The starting design is a nanobody that the model places against a mostly helical face of its target, a response regulatory domain-containing protein from Donghicola. All structures and rankings here come from computation, and no affinity has been measured.

Target sequence: MTDQKTLRVLIVEDEPIVAMDLAEMVEGWGHNVVGPASKRANGVALAESEDIDFAILDVNLGRGETSEAIAAALRARGIRFMFLSAHKAAAIDFCMGEDVMQKPVIVSQLETRLQDFADTTFSQQAI

Starting nanobody: QVQLQESGGGLVQPGGSLRLSCTASESIIRNHAMGWYRQISGKERELVARIAAKIDLTDYSDSVKGRFTITRDNTKNTVYLQMNSLKRGDTAVYYCNARRYIGSGRIEIWGQGTQVTVSS

A model of the two together, with the target as the first chain:
Amino acid sequence: MTDQKTLRVLIVEDEPIVAMDLAEMVEGWGHNVVGPASKRANGVALAESEDIDFAILDVNLGRGETSEAIAAALRARGIRFMFLSAHKAAAIDFCMGEDVMQKPVIVSQLETRLQDFADTTFSQQAI
Amino acid sequence: QVQLQESGGGLVQPGGSLRLSCTASESIIRNHAMGWYRQISGKERELVARIAAKIDLTDYSDSVKGRFTITRDNTKNTVYLQMNSLKRGDTAVYYCNARRYIGSGRIEIWGQGTQVTVSS
């Protein structure tokens, strides 16, 4: 981990307005944005190569693409993440117990989840 | 005090160009997402363009995409809106906006507005 209070957060979201809002939230809370990526291939490339602490993945990326391959790449590196979905977690056939937030995103809920992740990471490092 | 200072508005012919400037403190320019909104007479204020605080990310309304460009110059503490290929429908008061999240709240700062008139 770089700074215990500063996360590097990958954003994968195909809607530009949503990607901008997510980036503003993450930056406003004092974290760094990786990406954002709007397409599967770019999301996979970032998930495989970049220094990432946490990721926020939209389930559907348009044109029949999903974030499944991106999730798989993050799991392979042991990077924790959450899904954003218009549907409940049970409707995401490639969700493997990861956190899911139903769209539309509620700012305070996302803030709490990122803070909980940062707090968990910080506690483990303080040992 | 005036937190956002807009300039560069005026009268221009269709097809012409203008560059709007928004100057603010170093703290505002470096830490806020910046944007331009416009209010066409009789309508609600609408987004024109936004630029993220720290990453290279911009967003444009469909009506201006390809014609307008938003840029940030941290050395001059200024955000610009380059407006090319202006149309009569671009006539509006243009407002600079700065915003950031603090906790779950969003802080917004608005300029006073600058008039752009596209007329022959």

Residues are numbered sequentially along each chain, without an antibody numbering scheme. In the binder's CDR2, Arg50 and Leu57 rest against target Met20, while Lys54 and Ile55 meet target Glu27. Binder Arg50 and Arg99 form salt bridges with target Asp21 and Glu24, which binder Ala33 also touches. In CDR3, Tyr101 lies against target Glu24, Met25 and Val107, and Gly103 and Ser104 make backbone hydrogen bonds to target Trp29 and Glu111, respectively.

Every swap below is in the binder. Each variant is built from and compared with the current lead, initially this starting design.

## Aspartate at 108

What does p.Glu108Asp do to a CDR3 residue with no steady target contact?

The variant ranks worse. Asp108 makes no steady contact either, and binder Ile55 loses its backbone hydrogen bond to target Glu27. The contacts do not explain how this shorter side chain has that effect.

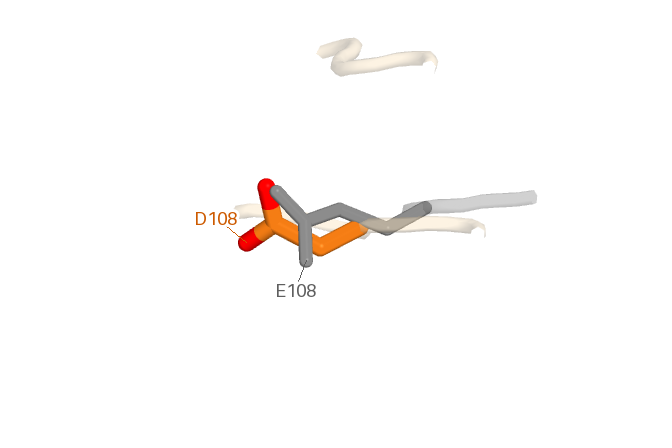
The p.Glu108Asp swap is shown with the old side chain gray and the new one orange; target residues, blue in close-ups, are too distant to appear. Throughout, dashed lines are the polar contacts of just the one model drawn; only those that persist from model to model count as bonds in the text.

## Proline at 59

CDR2 Asp59 only grazes target Pro16, Ile17 and Met20. How does p.Asp59Pro fare?

It is predicted to bind better and becomes the current lead. Pro59 settles against all three residues, and binder framework residue Leu47 now reaches target Ile17. This patch is nonpolar, so it probably suits a hydrocarbon ring more than a carboxylate, which is costly to strip of water.

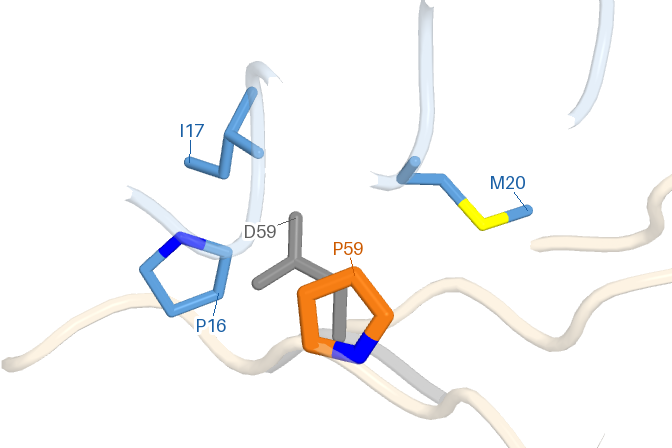
The p.Asp59Pro swap is shown beside target Pro16, Ile17 and Met20.

## Phenylalanine at 57

CDR2 Leu57 rests against target Met20 and Pro36. What follows from p.Leu57Phe?

The swap is predicted to boost binding and is carried forward. Phe57 keeps those contacts and adds target Pro16 and Ala19, while binder Lys54 gains a backbone hydrogen bond to target Glu27. The broader ring likely covers more of the nonpolar surface.

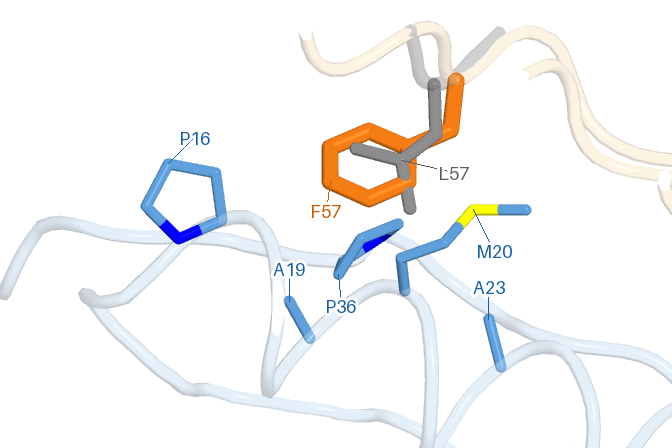
The p.Leu57Phe swap is shown among target Pro16, Ala19, Met20, Ala23 and Pro36.

## Tyrosine at 57

Phe57 spans target Pro16, Ala19, Met20 and Pro36. Does the hydroxyl added by p.Phe57Tyr matter?

The ranking is about the same, and Phe57 stays. Tyr57 hydrogen-bonds to the backbone of target Pro16 and keeps the other contacts. The shared ring seems to be what counts, with the new bond perhaps only repaying the hydroxyl's loss of water.

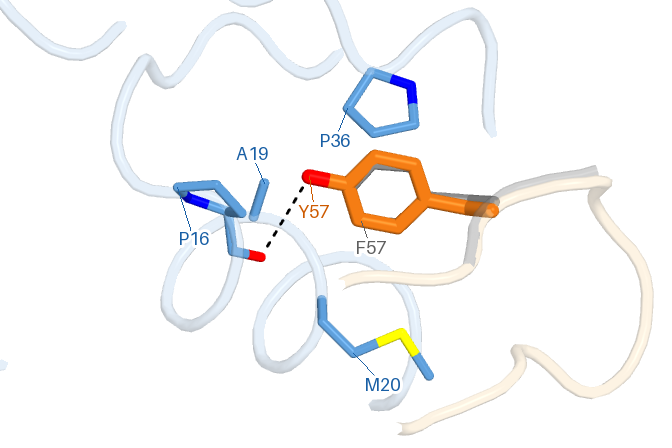
The p.Phe57Tyr swap is shown with target Pro16, Ala19, Met20 and Pro36.

## Positions 33, 99 and 101

CDR1 Ala33 touches target Glu24, Arg99 pairs with target Asp21 and Glu24, and Tyr101 lies on target Glu24, Met25 and Val107. What happens with p.Ala33Pro + p.Arg99His + p.Tyr101Arg?

This variant ranks far worse, and the nanobody shifts on the target. Pro33 now meets target Met20 and His99 meets target Ile17. Arg101 forms a salt bridge with target Glu15, touches Val18 and makes a backbone hydrogen bond to Asp21. Binder Arg50 loses its salt bridge to target Glu24. Changing so many neighbours of Glu24 may unseat the binder, but no single swap can be blamed.

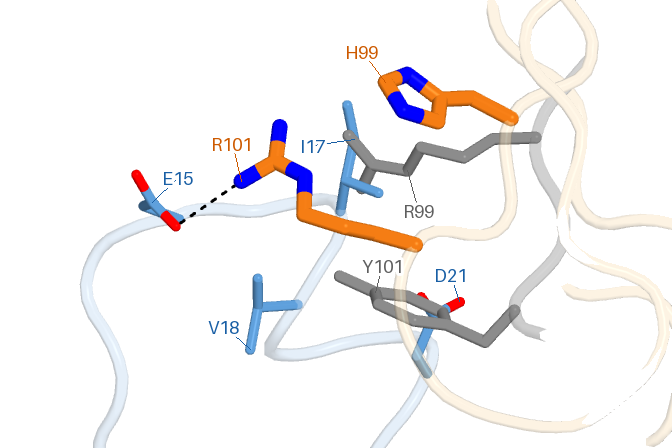
The p.Tyr101Arg and p.Arg99His swaps are shown near target Glu15, Ile17, Val18 and Asp21, with the old binder laid onto the new pose.

## Positions 32, 59 and 105

Pro59 covers target Pro16, Ile17 and Met20, whereas CDR1 His32 and CDR3 Gly105 have no steady target contact. How does p.His32Tyr + p.Pro59Ile + p.Gly105Glu compare?

It is a better predicted binder, and all three swaps enter the current lead. Ile59 covers the same patch, binder Ile55 gains contact with target Pro36, and Tyr32 and Glu105 make no steady contact. Isoleucine may fit the patch more snugly, though the gain belongs to the set as a whole.

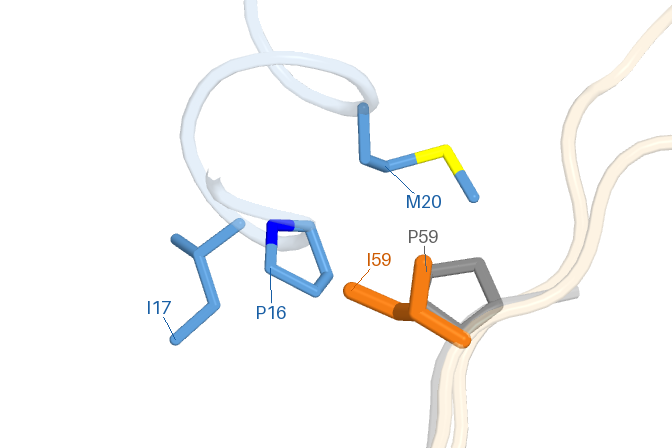
The p.Pro59Ile swap is shown against target Pro16, Ile17 and Met20.

## Leucine at 101

Tyr101 stretches across target Glu24, Met25 and Val107. What is the effect of p.Tyr101Leu?

It is predicted to diminish binding. Leu101 retains only the contact with target Met25. Nonpolar character alone appears insufficient here, probably because leucine lacks the reach and flat face of tyrosine.

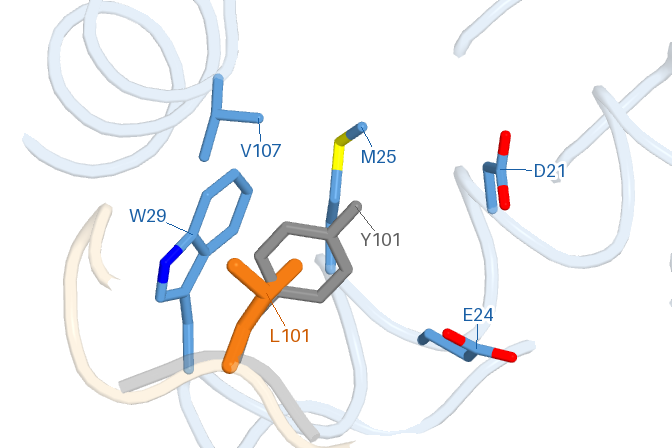
The p.Tyr101Leu swap is shown with target Asp21, Glu24, Met25, Trp29 and Val107.

## Glycine at 99

Arg99 forms salt bridges with target Asp21 and Glu24. How does the design respond to p.Arg99Gly?

Its ranking hardly moves, and the current lead keeps arginine. Gly99 just brushes target Glu24, but binder Arg106 picks up a salt bridge to that residue and binder Ser104 reaches target Val107. These may compensate, or the original salt bridges may contribute little.

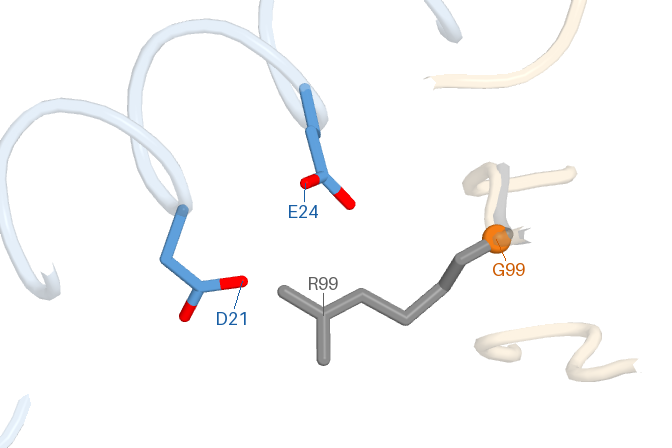
The p.Arg99Gly swap is shown beside target Asp21 and Glu24.

## Aspartate at 59

Ile59 sits on target Pro16, Ile17 and Met20. Where does p.Ile59Asp leave the design?

The variant is predicted to bind worse. Asp59 holds on to target Pro16 alone. Binder Leu47 loses target Ile17, binder Ile55 loses target Pro36, and binder Ala53 loses a backbone hydrogen bond to target Glu27. Together with the proline result, this suggests that the patch needs a nonpolar partner, which also steadies nearby contacts.

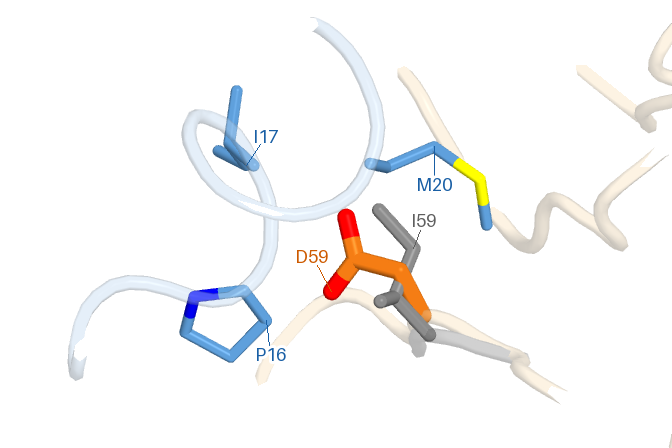
The p.Ile59Asp swap is shown with target Pro16, Ile17 and Met20.

## Glutamate at 101

What does p.Tyr101Glu do where the ring meets target Glu24, Met25 and Val107?

It gives a poorer predicted binder. Glu101 still touches target Glu24 and Met25, but misses Val107 and brings its negative charge close to that of Glu24. Repulsion probably contributes, although uncharged leucine also falls short, which points to loss of the ring as a shared cause.

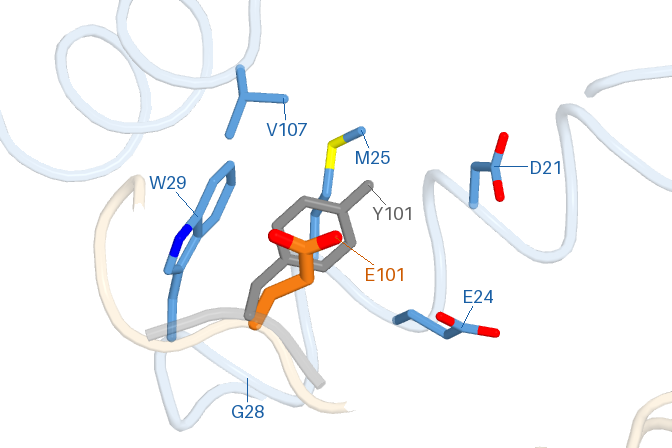
The p.Tyr101Glu swap is shown among target Asp21, Glu24, Met25, Gly28, Trp29 and Val107.

## Tyrosine at 99

How does p.Arg99Tyr fare in place of the arginine paired with target Asp21 and Glu24?

It ranks about level with the current lead and is not kept. Tyr99 hydrogen-bonds to target Asp21 and leans on Glu24. Nearby contacts reshuffle: binder Arg50 loses its salt bridge to target Glu24, binder Ala53 moves its backbone hydrogen bond from target Glu27 to Glu24, and binder Lys54 loses its bond to Glu27. With glycine also tolerated, position 99 does not seem to require a positive charge.

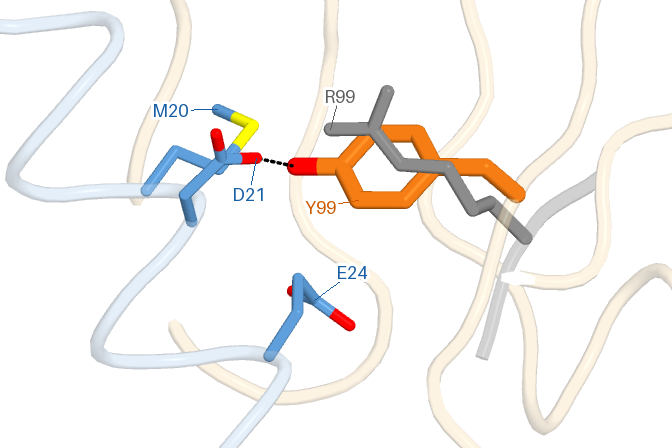
The p.Arg99Tyr swap is shown near target Met20, Asp21 and Glu24.

## Histidine at 103

Gly103 makes a backbone hydrogen bond to target Trp29. What comes of adding a side chain with p.Gly103His?

Predicted binding is essentially unchanged, so glycine stays. His103 keeps that bond and both touches and hydrogen-bonds to target Glu111. However, binder Ser104 loses its own bond to Glu111, and binder Arg99 loses its salt bridge to target Asp21. The gains and losses plausibly cancel.

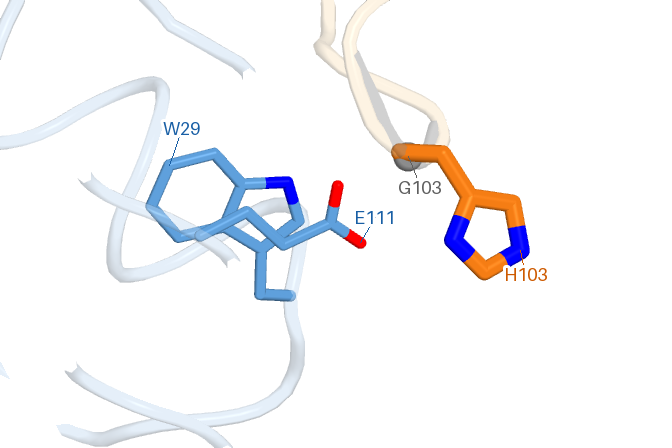
The p.Gly103His swap is shown with target Trp29 and Glu111.

## Positions 52, 53 and 55

In CDR2, Ala52 touches target Met20, Ala53 and Ile55 make backbone hydrogen bonds to target Glu27, and Ile55 also rests on target Val33 and Pro36. What results from p.Ala52Val + p.Ala53Gly + p.Ile55Trp?

The combination ranks worse. Val52 meets target Met20, Glu24 and Glu27, but Gly53 only skims Glu27, and Trp55 lies against target Val34, Leu46 and Glu50 instead. Binder residues 53 to 55 all lose their backbone bonds to Glu27. Added bulk or glycine's flexibility may disturb the loop; the swaps are not tested separately.

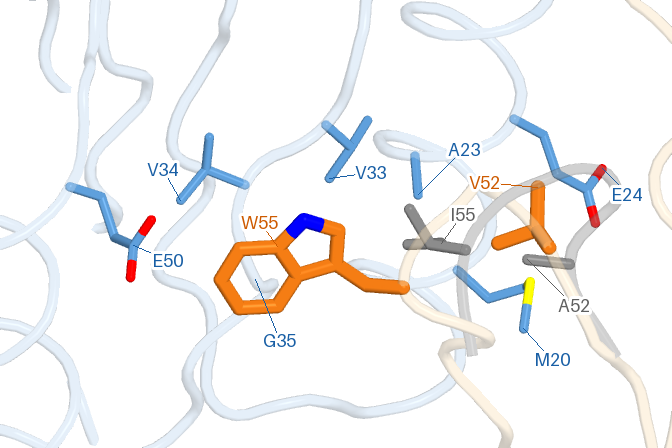
The p.Ile55Trp and p.Ala52Val swaps are shown with target Met20, Ala23, Glu24, Val33, Val34, Gly35 and Glu50.

## Histidine at 104

Ser104 touches target Ser108 and makes a backbone hydrogen bond to target Glu111. Does p.Ser104His make a difference?

The two designs rank about equally, and serine is retained. His104 preserves both contacts and adds target Val107, while binder Arg99 loses its salt bridge to target Asp21. A bond made through the backbone can survive a new side chain, which may explain the tolerance.

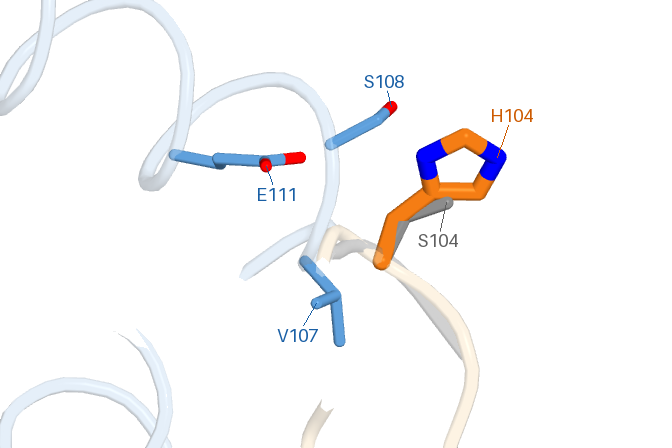
The p.Ser104His swap is shown beside target Val107, Ser108 and Glu111.

## Positions 29, 55 and 59

CDR1 Ile29 has no steady target contact, Ile55 meets target Glu27, Val33 and Pro36, and Ile59 covers target Pro16, Ile17 and Met20. How does p.Ile29Phe + p.Ile55Asn + p.Ile59Asp perform?

It is predicted to bind worse. Phe29 makes no steady contact. Asn55 keeps the backbone bond to target Glu27 and trades nonpolar contacts for hydrogen bonds to the backbone of target Val33 and Gly35. Asp59 again touches only target Pro16. Since p.Ile59Asp ranks worse by itself, it may account for the drop, leaving the other swaps' effects unclear.

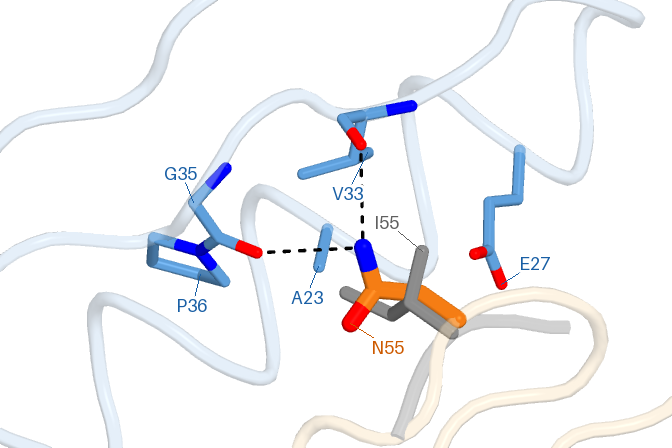
The p.Ile55Asn swap is shown with target Ala23, Glu27, Val33, Gly35 and Pro36.

## The resulting design

The best design overall carries p.His32Tyr + p.Leu57Phe + p.Asp59Ile + p.Gly105Glu relative to the start. It ranks far better than the starting nanobody, and its interface is predicted with confidence.

Final nanobody: QVQLQESGGGLVQPGGSLRLSCTASESIIRNYAMGWYRQISGKERELVARIAAKIDFTIYSDSVKGRFTITRDNTKNTVYLQMNSLKRGDTAVYYCNARRYIGSERIEIWGQGTQVTVSS

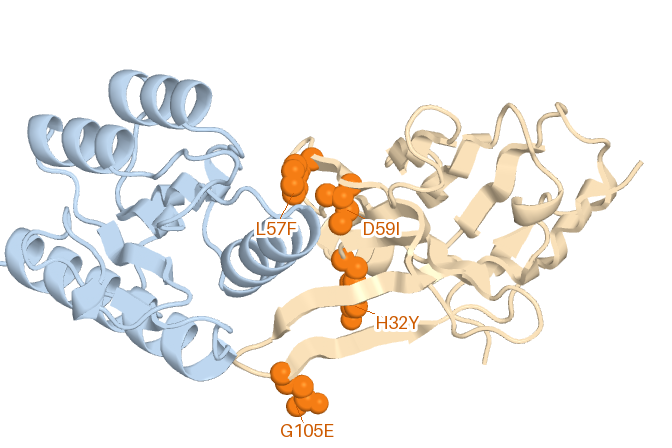
The whole final complex is shown with the target pale blue, the binder pale orange and the side chains that differ from the start as orange spheres.

## What the target wants

The predictions favor nonpolar cover for target Pro16, Ile17, Ala19, Met20 and Pro36. That means an aromatic ring at binder position 57 and isoleucine or proline at 59, supported by framework Leu47. They also favor Tyr101 across target Glu24, Met25 and Val107.

The best model keeps binder Arg50 paired with target Glu24 and the backbone of binder residues 53 to 55 bonded to target Glu27, with Ile55 against target Val33 and Pro36. Binder positions 99, 103 and 104 accept the single swaps tried, without predicted gain.

The predictions argue against aspartate at binder position 59 or 108, and against leucine or glutamate at 101. They also caution against the combined swaps at binder positions 33, 99 and 101, which shift the pose, and at 52, 53 and 55, which break the backbone bonds to target Glu27.